Trp117 stands out on the target, a DUF3788 domain-containing protein from Eubacteriales. It lies on a strand, in an aromatic patch shared with Phe50, Tyr54, Phe80, Tyr110 and Tyr119. Nearby are polar and basic residues, including Gln82, Lys85 and Arg59.

The target sequence: MYERMLIKEVQPSMEDIFSTIGKEGEKHWKILDEFFRSSYDIEAEIRFPFGNSYGWGVRYRHRSKTLCYMFPENGAFTVFFQIGKQEVARVLEKLADFLPRTVEIWEKRYPCGEGGWLYYRVLKPEEINDIKELIKFKKKPVR

The starting design, a 63-residue minibinder: QLSVNELFDEMLQLMLKKIKKKAKKDPKLKKLFDKFMKAQKAGEPDASDLKQDLMDYFFNKVE

Backbone model:
Amino acid sequence: MYERMLIKEVQPSMEDIFSTIGKEGEKHWKILDEFFRSSYDIEAEIRFPFGNSYGWGVRYRHRSKTLCYMFPENGAFTVFFQIGKQEVARVLEKLADFLPRTVEIWEKRYPCGEGGWLYYRVLKPEEINDIKELIKFKKKPVR
Amino acid sequence: QLSVNELFDEMLQLMLKKIKKKAKKDPKLKKLFDKFMKAQKAGEPDASDLKQDLMDYFFNKVE
């Protein structure tokens, strides 16, 4: 069902986002939010960045560097992020340690050179650990 | 009704529109944008690597 929040004229609050993604989604989101805030100098901002196909999302940014967008959906949320040139070797080195679903998402990435864009809908708590590892490849935690 | 790849193609086009607008005030972004667009139009095999360079800069410095 995973419908996005598509009404540009009505910016959601975080309460609206948590209500939309549901109780399990909220639990998963908060684990990632806490990880970002404890690991980086985070600015998190609710934005409508990429038009009506994507809707409202939250940009998690460390200083000038965008780590990911998290897009709330009815019943879940999706983490969008790029694996860039500097990160590819790290992903390949640890590929055997990731969940099969993470490997599938990597293999089906939208290509940008040898890296690309990953679109990871969070459905299970164990998937969050892999997302954290992938983000750490993009930027080493500062604390 | 869009597939995942069609959604990514749409996202790329929207990002390229954002990049073109922002490139007016960012010479490095403009250089990367023009280089990628030229290679993509010409069907050059290195267009994907140039897209990576453009998007690395965009997500690290601009977006």

The binder lays helix 1 across the aromatic patch, while helix 3 runs from the target's Gly113 loop past Lys85 to Thr66. Each variant is compared with the parent sequence, the best design so far. Substituted residues are always the binder's, and their contact partners are the target's. All structures and effects described here are predictions from models, with no experiment behind them.

Gln52Lys replaces a helix 3 glutamine that rests against the target's Lys85, Cys112 and Gly113 and hydrogen-bonds to the Cys112 backbone. The variant is far inferior by the score. No reliable binding arrangement emerges, so any explanation is tentative, but a positive charge beside Lys85 may be repelled.

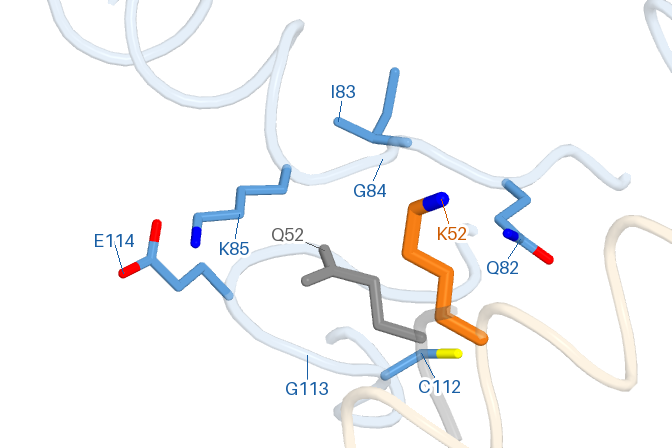
Gln52Lys near the target's Lys85, Cys112 and Gly113, with the old side chain gray, the new one orange and target residues blue. Dashes in these pictures mark polar contacts in a single prediction; the description keeps to bonds found in a majority of the models.

Asp49Leu and Lys61Gly change helix 3 residues that only graze Gly113 and Ser64, respectively. The modelled interaction gets much weaker. Both contacts remain marginal, while the binder's Phe8 loses Phe80 and Tyr119. Local contacts explain little, though glycine may destabilize the helix.

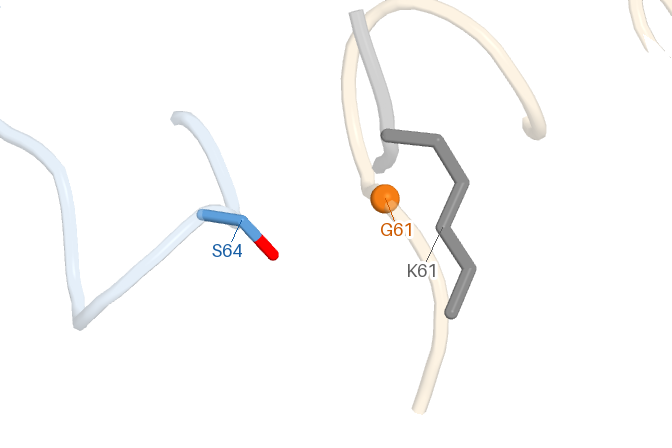
Lys61Gly beside the target's Ser64.

Leu12Ile alters a helix 1 contact with Tyr110 and Trp117, and comes with Glu63Ile at the C-terminus, where glutamate hydrogen-bonds to Tyr69 and, through its backbone, to Arg59. By the score, the pair is greatly inferior. Ile12 no longer reaches Trp117, and Ile63 keeps only backbone hydrogen bonds. Either loss could be responsible.

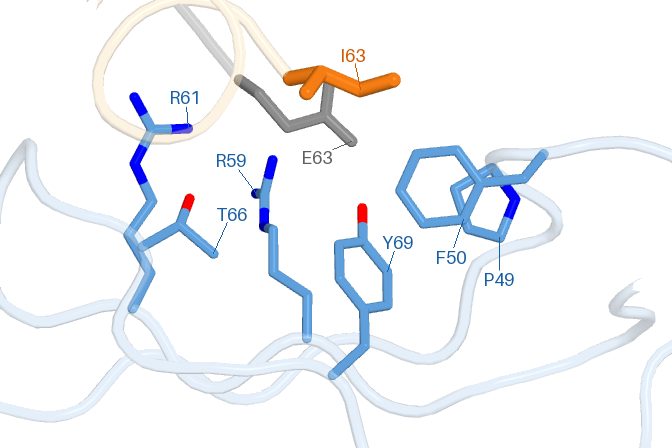
Glu63Ile with the target's Arg59, Arg61, Thr66 and Tyr69.

Glu63Asp shortens that same glutamate, the partner of Arg59 and Tyr69, by one carbon. The modelled interaction gets stronger, and this becomes the parent sequence. Asp63 keeps those contacts and adds a salt bridge to Arg59, a hydrogen bond to Thr66 and a backbone hydrogen bond to Arg61. The shorter side chain probably lets the terminus sit more snugly.

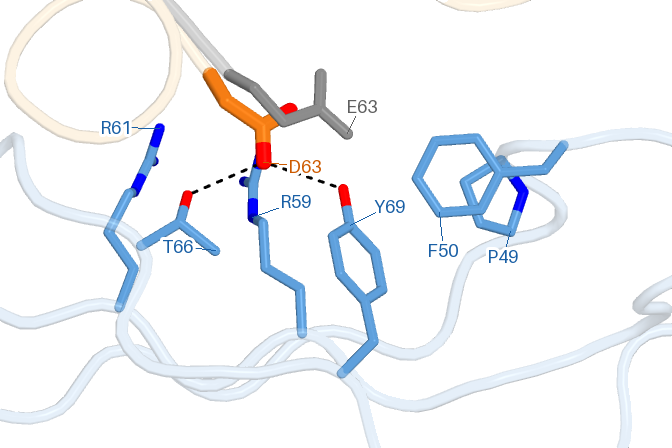
Glu63Asp among the target's Arg59, Arg61, Thr66 and Tyr69.

Phe8Leu trims a helix 1 ring lying against Phe80, Tyr110, Trp117 and Tyr119. Alongside it, Asp56Ser changes a helix 3 residue that touches Gly84 and hydrogen-bonds to Gln82 and the Lys85 backbone. The result is much inferior by the score. Leu8 keeps all of the ring's partners, whereas Ser56 retains only Gln82, which casts suspicion on position 56.

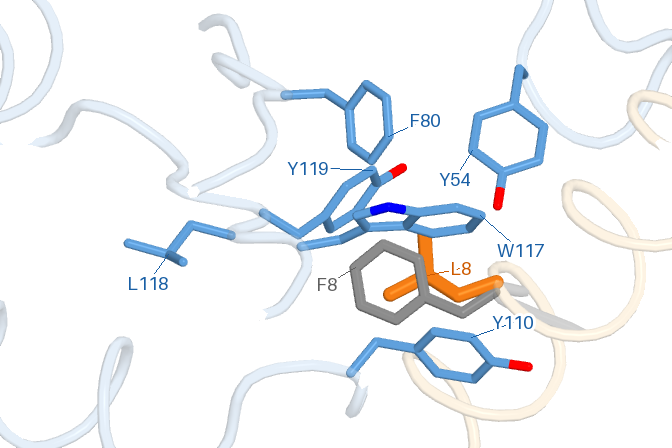
Phe8Leu against the target's Phe80, Tyr110, Trp117 and Tyr119.

Asp49Tyr and Lys61Ser return to the residues that brush Gly113 and Ser64. Here the modelled interaction weakens. Tyr49 gains packing against Gly113 and Glu114, but the binder's Asp63 trades its Arg59 salt bridge for one with Arg61. Added contact at the rim apparently fails to offset changes elsewhere.

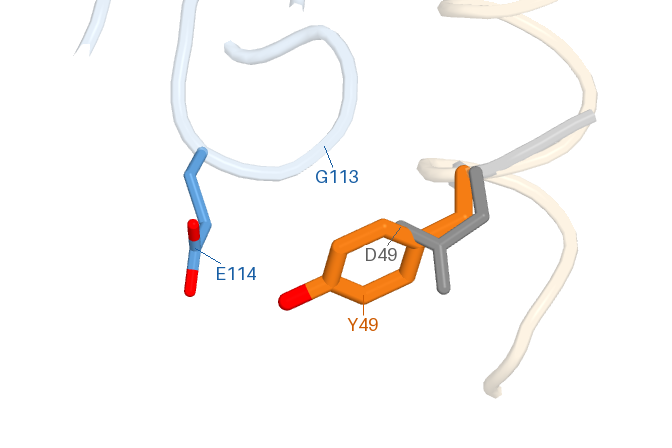
Asp49Tyr beside the target's Gly113 and Glu114.

Met11Leu swaps the helix 1 residue nestled among Phe50, Tyr54, Phe80 and Trp117. The score is essentially unchanged, and the parent sequence stays. Leucine reaches the same rings, suggesting that this pocket accepts either medium-sized aliphatic side chain.

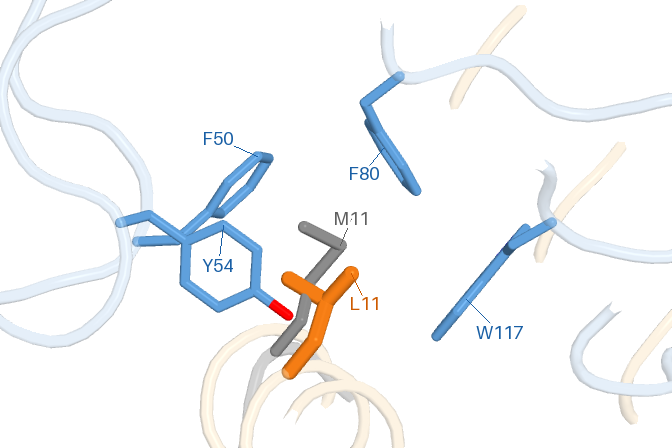
Met11Leu among the target's Phe50, Tyr54, Phe80 and Trp117.

Met11Ser puts a small polar group in that aromatic pocket, while Lys61Val replaces the lysine skimming Ser64. A much weaker modelled interaction follows. Ser11 makes no lasting contact, Val61 only grazes the target's Arg61, and the binder shifts position. Emptying the pocket is the likelier cause, though it is not isolated.

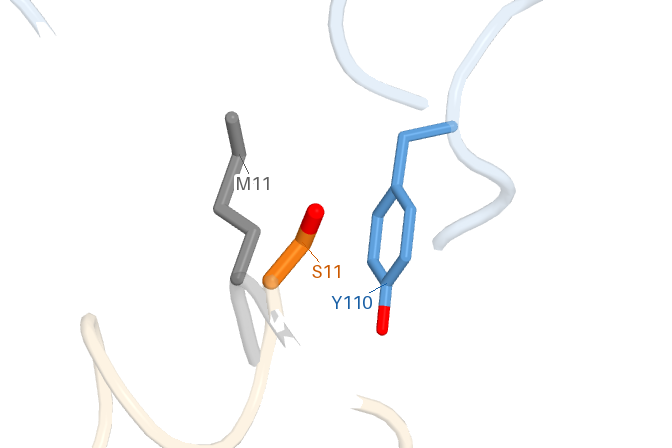
Met11Ser with the target's Tyr110, the old binder superimposed on the new pose.

Asp63Ala removes the carboxylate from the residue engaging Arg59, Arg61, Thr66 and Tyr69. The modelled interaction holds about level, and aspartate is retained. Ala63 touches Phe50, and its backbone hydrogen-bonds to Arg47, Arg59 and Tyr69. The salt bridge thus seems dispensable, and being short may matter more here than being charged.

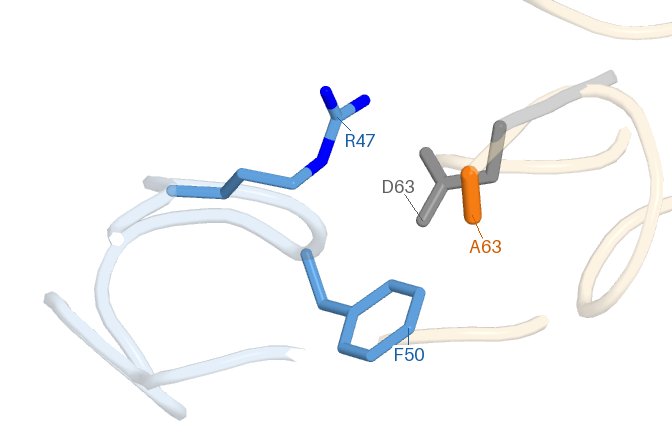
Asp63Ala near the target's Arg47 and Phe50, the old binder superimposed on the new pose.

Asp53Ser changes the helix 3 aspartate that forms a salt bridge with Lys85. This variant proves far inferior by the score. Serine finds no stable partner, and backbone hydrogen bonds from the binder's Asn60 and Asp63 also disappear. The charge pair probably helps hold the whole end of helix 3 in place.

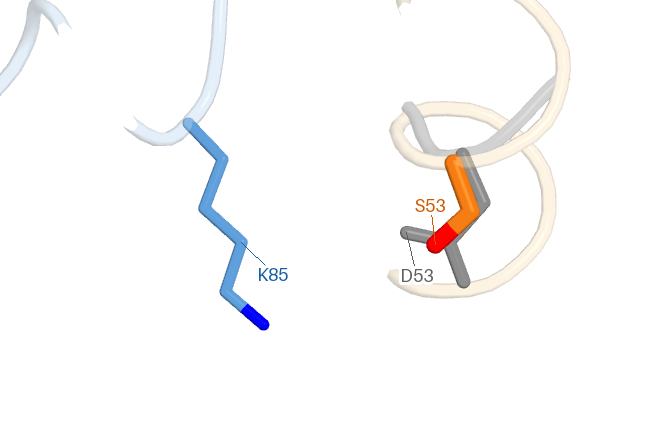
Asp53Ser opposite the target's Lys85.

In helix 1, Glu10Gln neutralizes a residue hydrogen-bonded to the target's Ser53, and Leu12Phe enlarges one resting on Trp117. The modelled interaction gets weaker. Phe12 touches Tyr110 as well as Trp117, but Gln10 scarcely reaches Ser53. The cost could lie in the lost hydrogen bond or the bulkier ring.

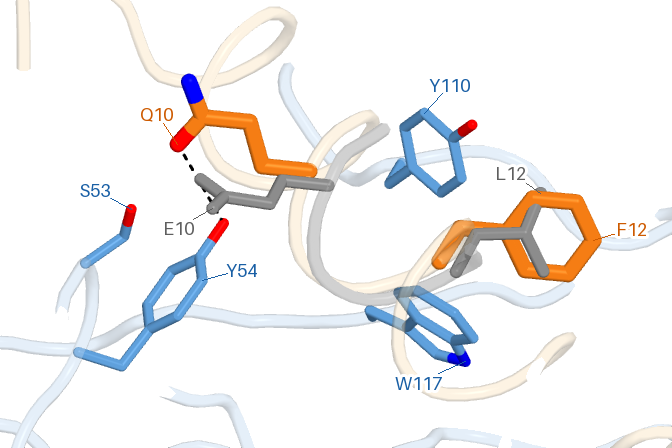
Leu12Phe and Glu10Gln with the target's Ser53, Tyr54, Tyr110 and Trp117.

Leu12Arg puts a charge on that Trp117 contact, and Lys61Tyr adds a ring where lysine barely meets Ser64. Together they are markedly inferior by the score. Tyr61 settles against Ser64 and Lys65, but Arg12 leaves Trp117 and the binder's Asp9 loses Tyr110. Arginine likely suits this hydrophobic contact poorly.

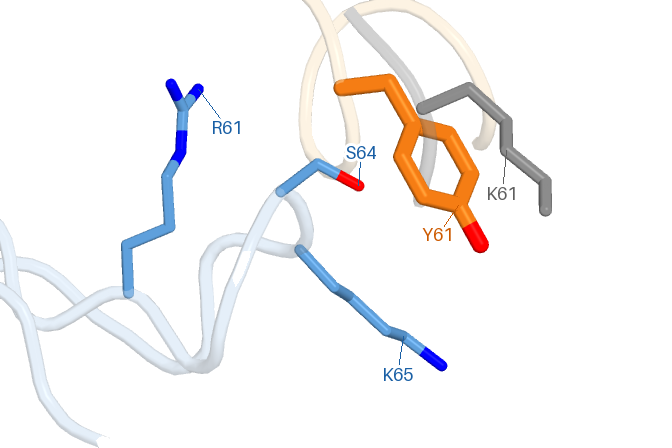
Lys61Tyr beside the target's Arg61, Ser64 and Lys65.

Asp9Glu lengthens the helix 1 residue that packs and hydrogen-bonds with Tyr110, while Met15Val shortens one touching Phe50 and Trp117. The variant is superior by the score, and both substitutions enter the parent sequence. Glu9 keeps Tyr110 and Val15 keeps only Phe50, while the binder's Leu7, Leu12 and Lys18 gain packing on Tyr119, Tyr110 and Phe50, respectively. Helix 1 may be seated better, though neither substitution can be credited alone.

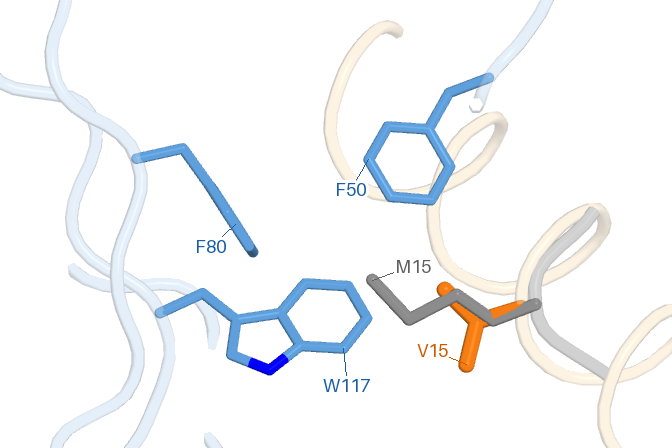
Met15Val with the target's Phe50, Phe80 and Trp117.

Leu7Met alters a helix 1 contact with Ser53, Tyr54 and Tyr119, and Asn60Ser changes a helix 3 residue hydrogen-bonded to Ser64 and Lys65. Little changes in the modelled interaction, so neither is kept. Both new residues reproduce the old contacts, which probably explains the tie.

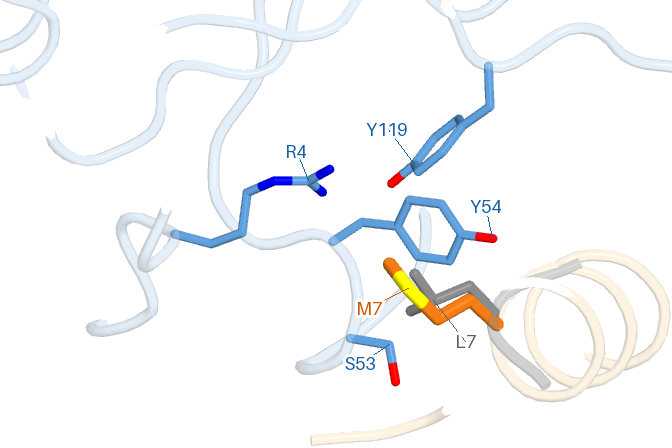
Leu7Met beside the target's Ser53, Tyr54 and Tyr119.

Asp53Glu extends the partner of Lys85, and Asp63Gln replaces the terminal aspartate bound to Arg59, Arg61, Thr66 and Tyr69. The modelled interaction becomes far weaker. Glu53 loses the salt bridge despite keeping its charge, and Gln63 releases both arginines. Side-chain length may matter at both positions.

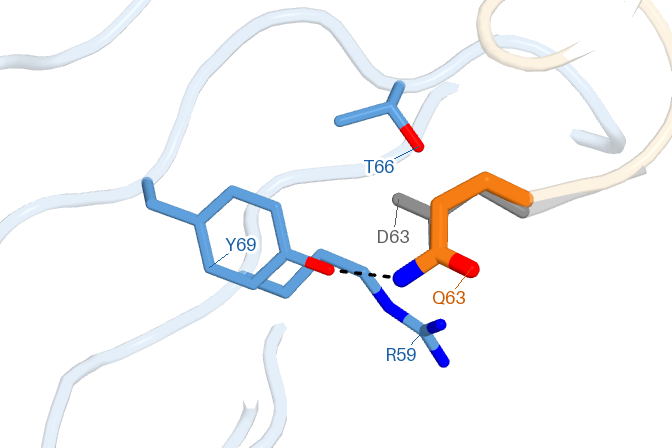
Asp63Gln with the target's Arg59, Thr66 and Tyr69.

Leu2Trp enlarges an N-terminal loop residue that just brushes Ser53, and Asp56Thr replaces the aspartate contacting Gln82, Gly84 and the Lys85 backbone. This pair is inferior by the score. Trp2 has no persistent partner, and Thr56, like serine earlier, keeps only Gln82. A hydroxyl seems unable to bridge the sites that the carboxylate does.

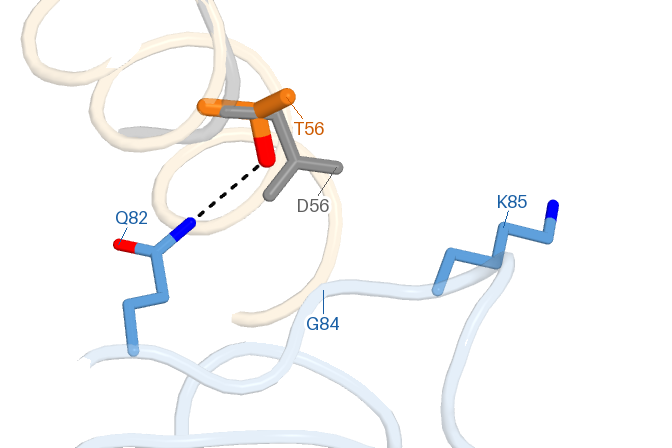
Asp56Thr near the target's Gln82, Gly84 and Lys85.

Leu7Phe and Asp56Tyr place rings at the Ser53, Tyr54 and Tyr119 contact and at the Gln82 and Lys85 contact, respectively. The modelled interaction weakens sharply. Phe7 keeps both tyrosines, but Tyr56 gives up its hydrogen bonds and lies against Gln86 instead, again pointing toward position 56.

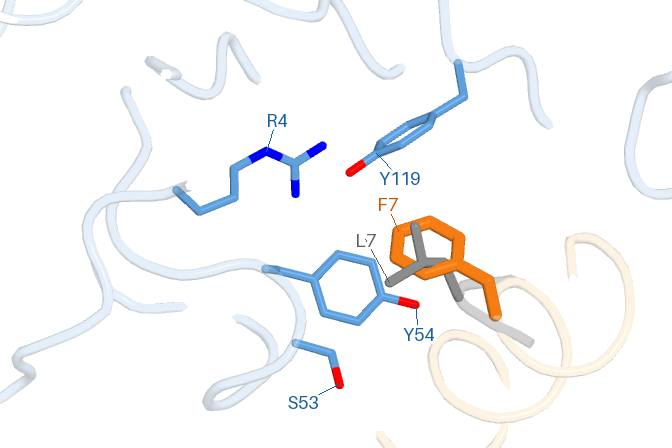
Leu7Phe with the target's Ser53, Tyr54 and Tyr119.

Met11Tyr changes the occupant of the aromatic pocket. With it, Phe59Leu shrinks a helix 3 residue that lies against Thr66, Phe80, Gln82 and Trp117 and shares a backbone hydrogen bond with Thr66. The score marks this variant as far inferior. Tyr11 keeps its partners, but Leu59 loses Thr66 and Phe80, and the binder's Leu12 comes away from Tyr110 and Trp117. Crowding at 11, underfilling at 59 or both may be responsible.

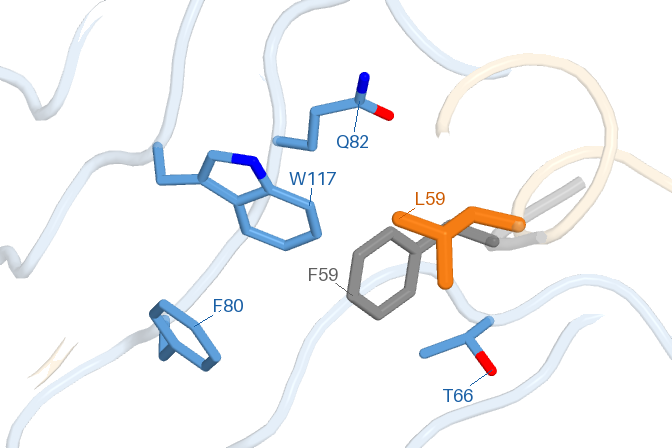
Phe59Leu among the target's Thr66, Phe80, Gln82 and Trp117.

Phe8Gly removes the ring lying on Tyr110, Trp117 and Tyr119, and Met55Ser shortens a helix 3 residue resting on Trp117. The modelled interaction gets stronger, and both pass into the parent sequence. Gly8 makes only faint contacts, but the binder's Val4 now packs against Arg109, Tyr110 and Tyr119, and Ser55 hydrogen-bonds to Gln82 and Trp117. Less bulk may allow a closer approach, although the two contributions cannot be separated.

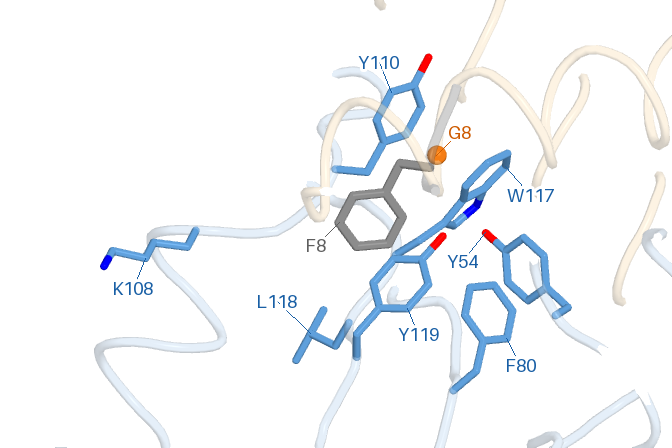
Phe8Gly facing the target's Tyr54, Tyr110, Trp117 and Tyr119.

The best design overall carries Phe8Gly, Asp9Glu, Met15Val, Met55Ser and Glu63Asp. It is far superior to the start by the score, and its interface is predicted with confidence.

Its sequence: QLSVNELGEEMLQLVLKKIKKKAKKDPKLKKLFDKFMKAQKAGEPDASDLKQDLSDYFFNKVD

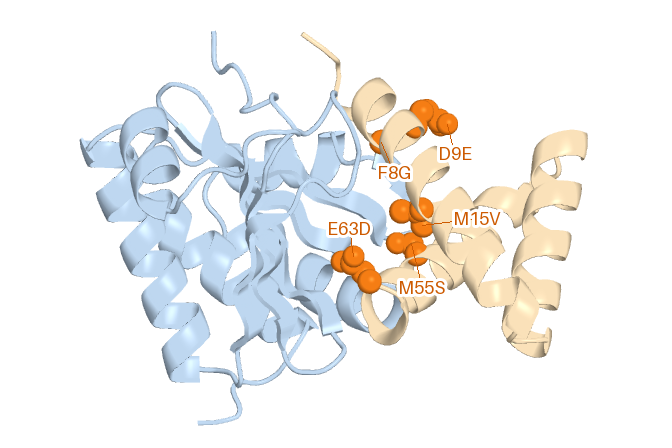
The final complex, with the target pale blue, the binder pale orange and the side chains that differ from the start as orange spheres.

Against this target, the predictions favor covering the aromatic patch with moderately sized hydrophobic side chains: methionine or leucine at binder position 11, supported by Val4, Leu7, Leu12 and Phe59. Acidic residues at 9 and 10 supply hydrogen bonds to the target's Tyr110 and Ser53. More bulk is not reliably helpful, and glycine at 8 with serine at 55 is preferred as a pair.

Along helix 3, the predictions favor a specific polar arrangement around the target's Lys85, with glutamine at binder position 52 and aspartates at 53 and 56. Position 63 does best with a short residue, aspartate or alanine. The clearest things to avoid are lysine at 52 and loss of the salt bridge from 53. Replacing the binder's Leu12, Asp56 or Lys61, or putting serine or tyrosine at 11, also looks unfavorable, though that evidence comes only from paired substitutions.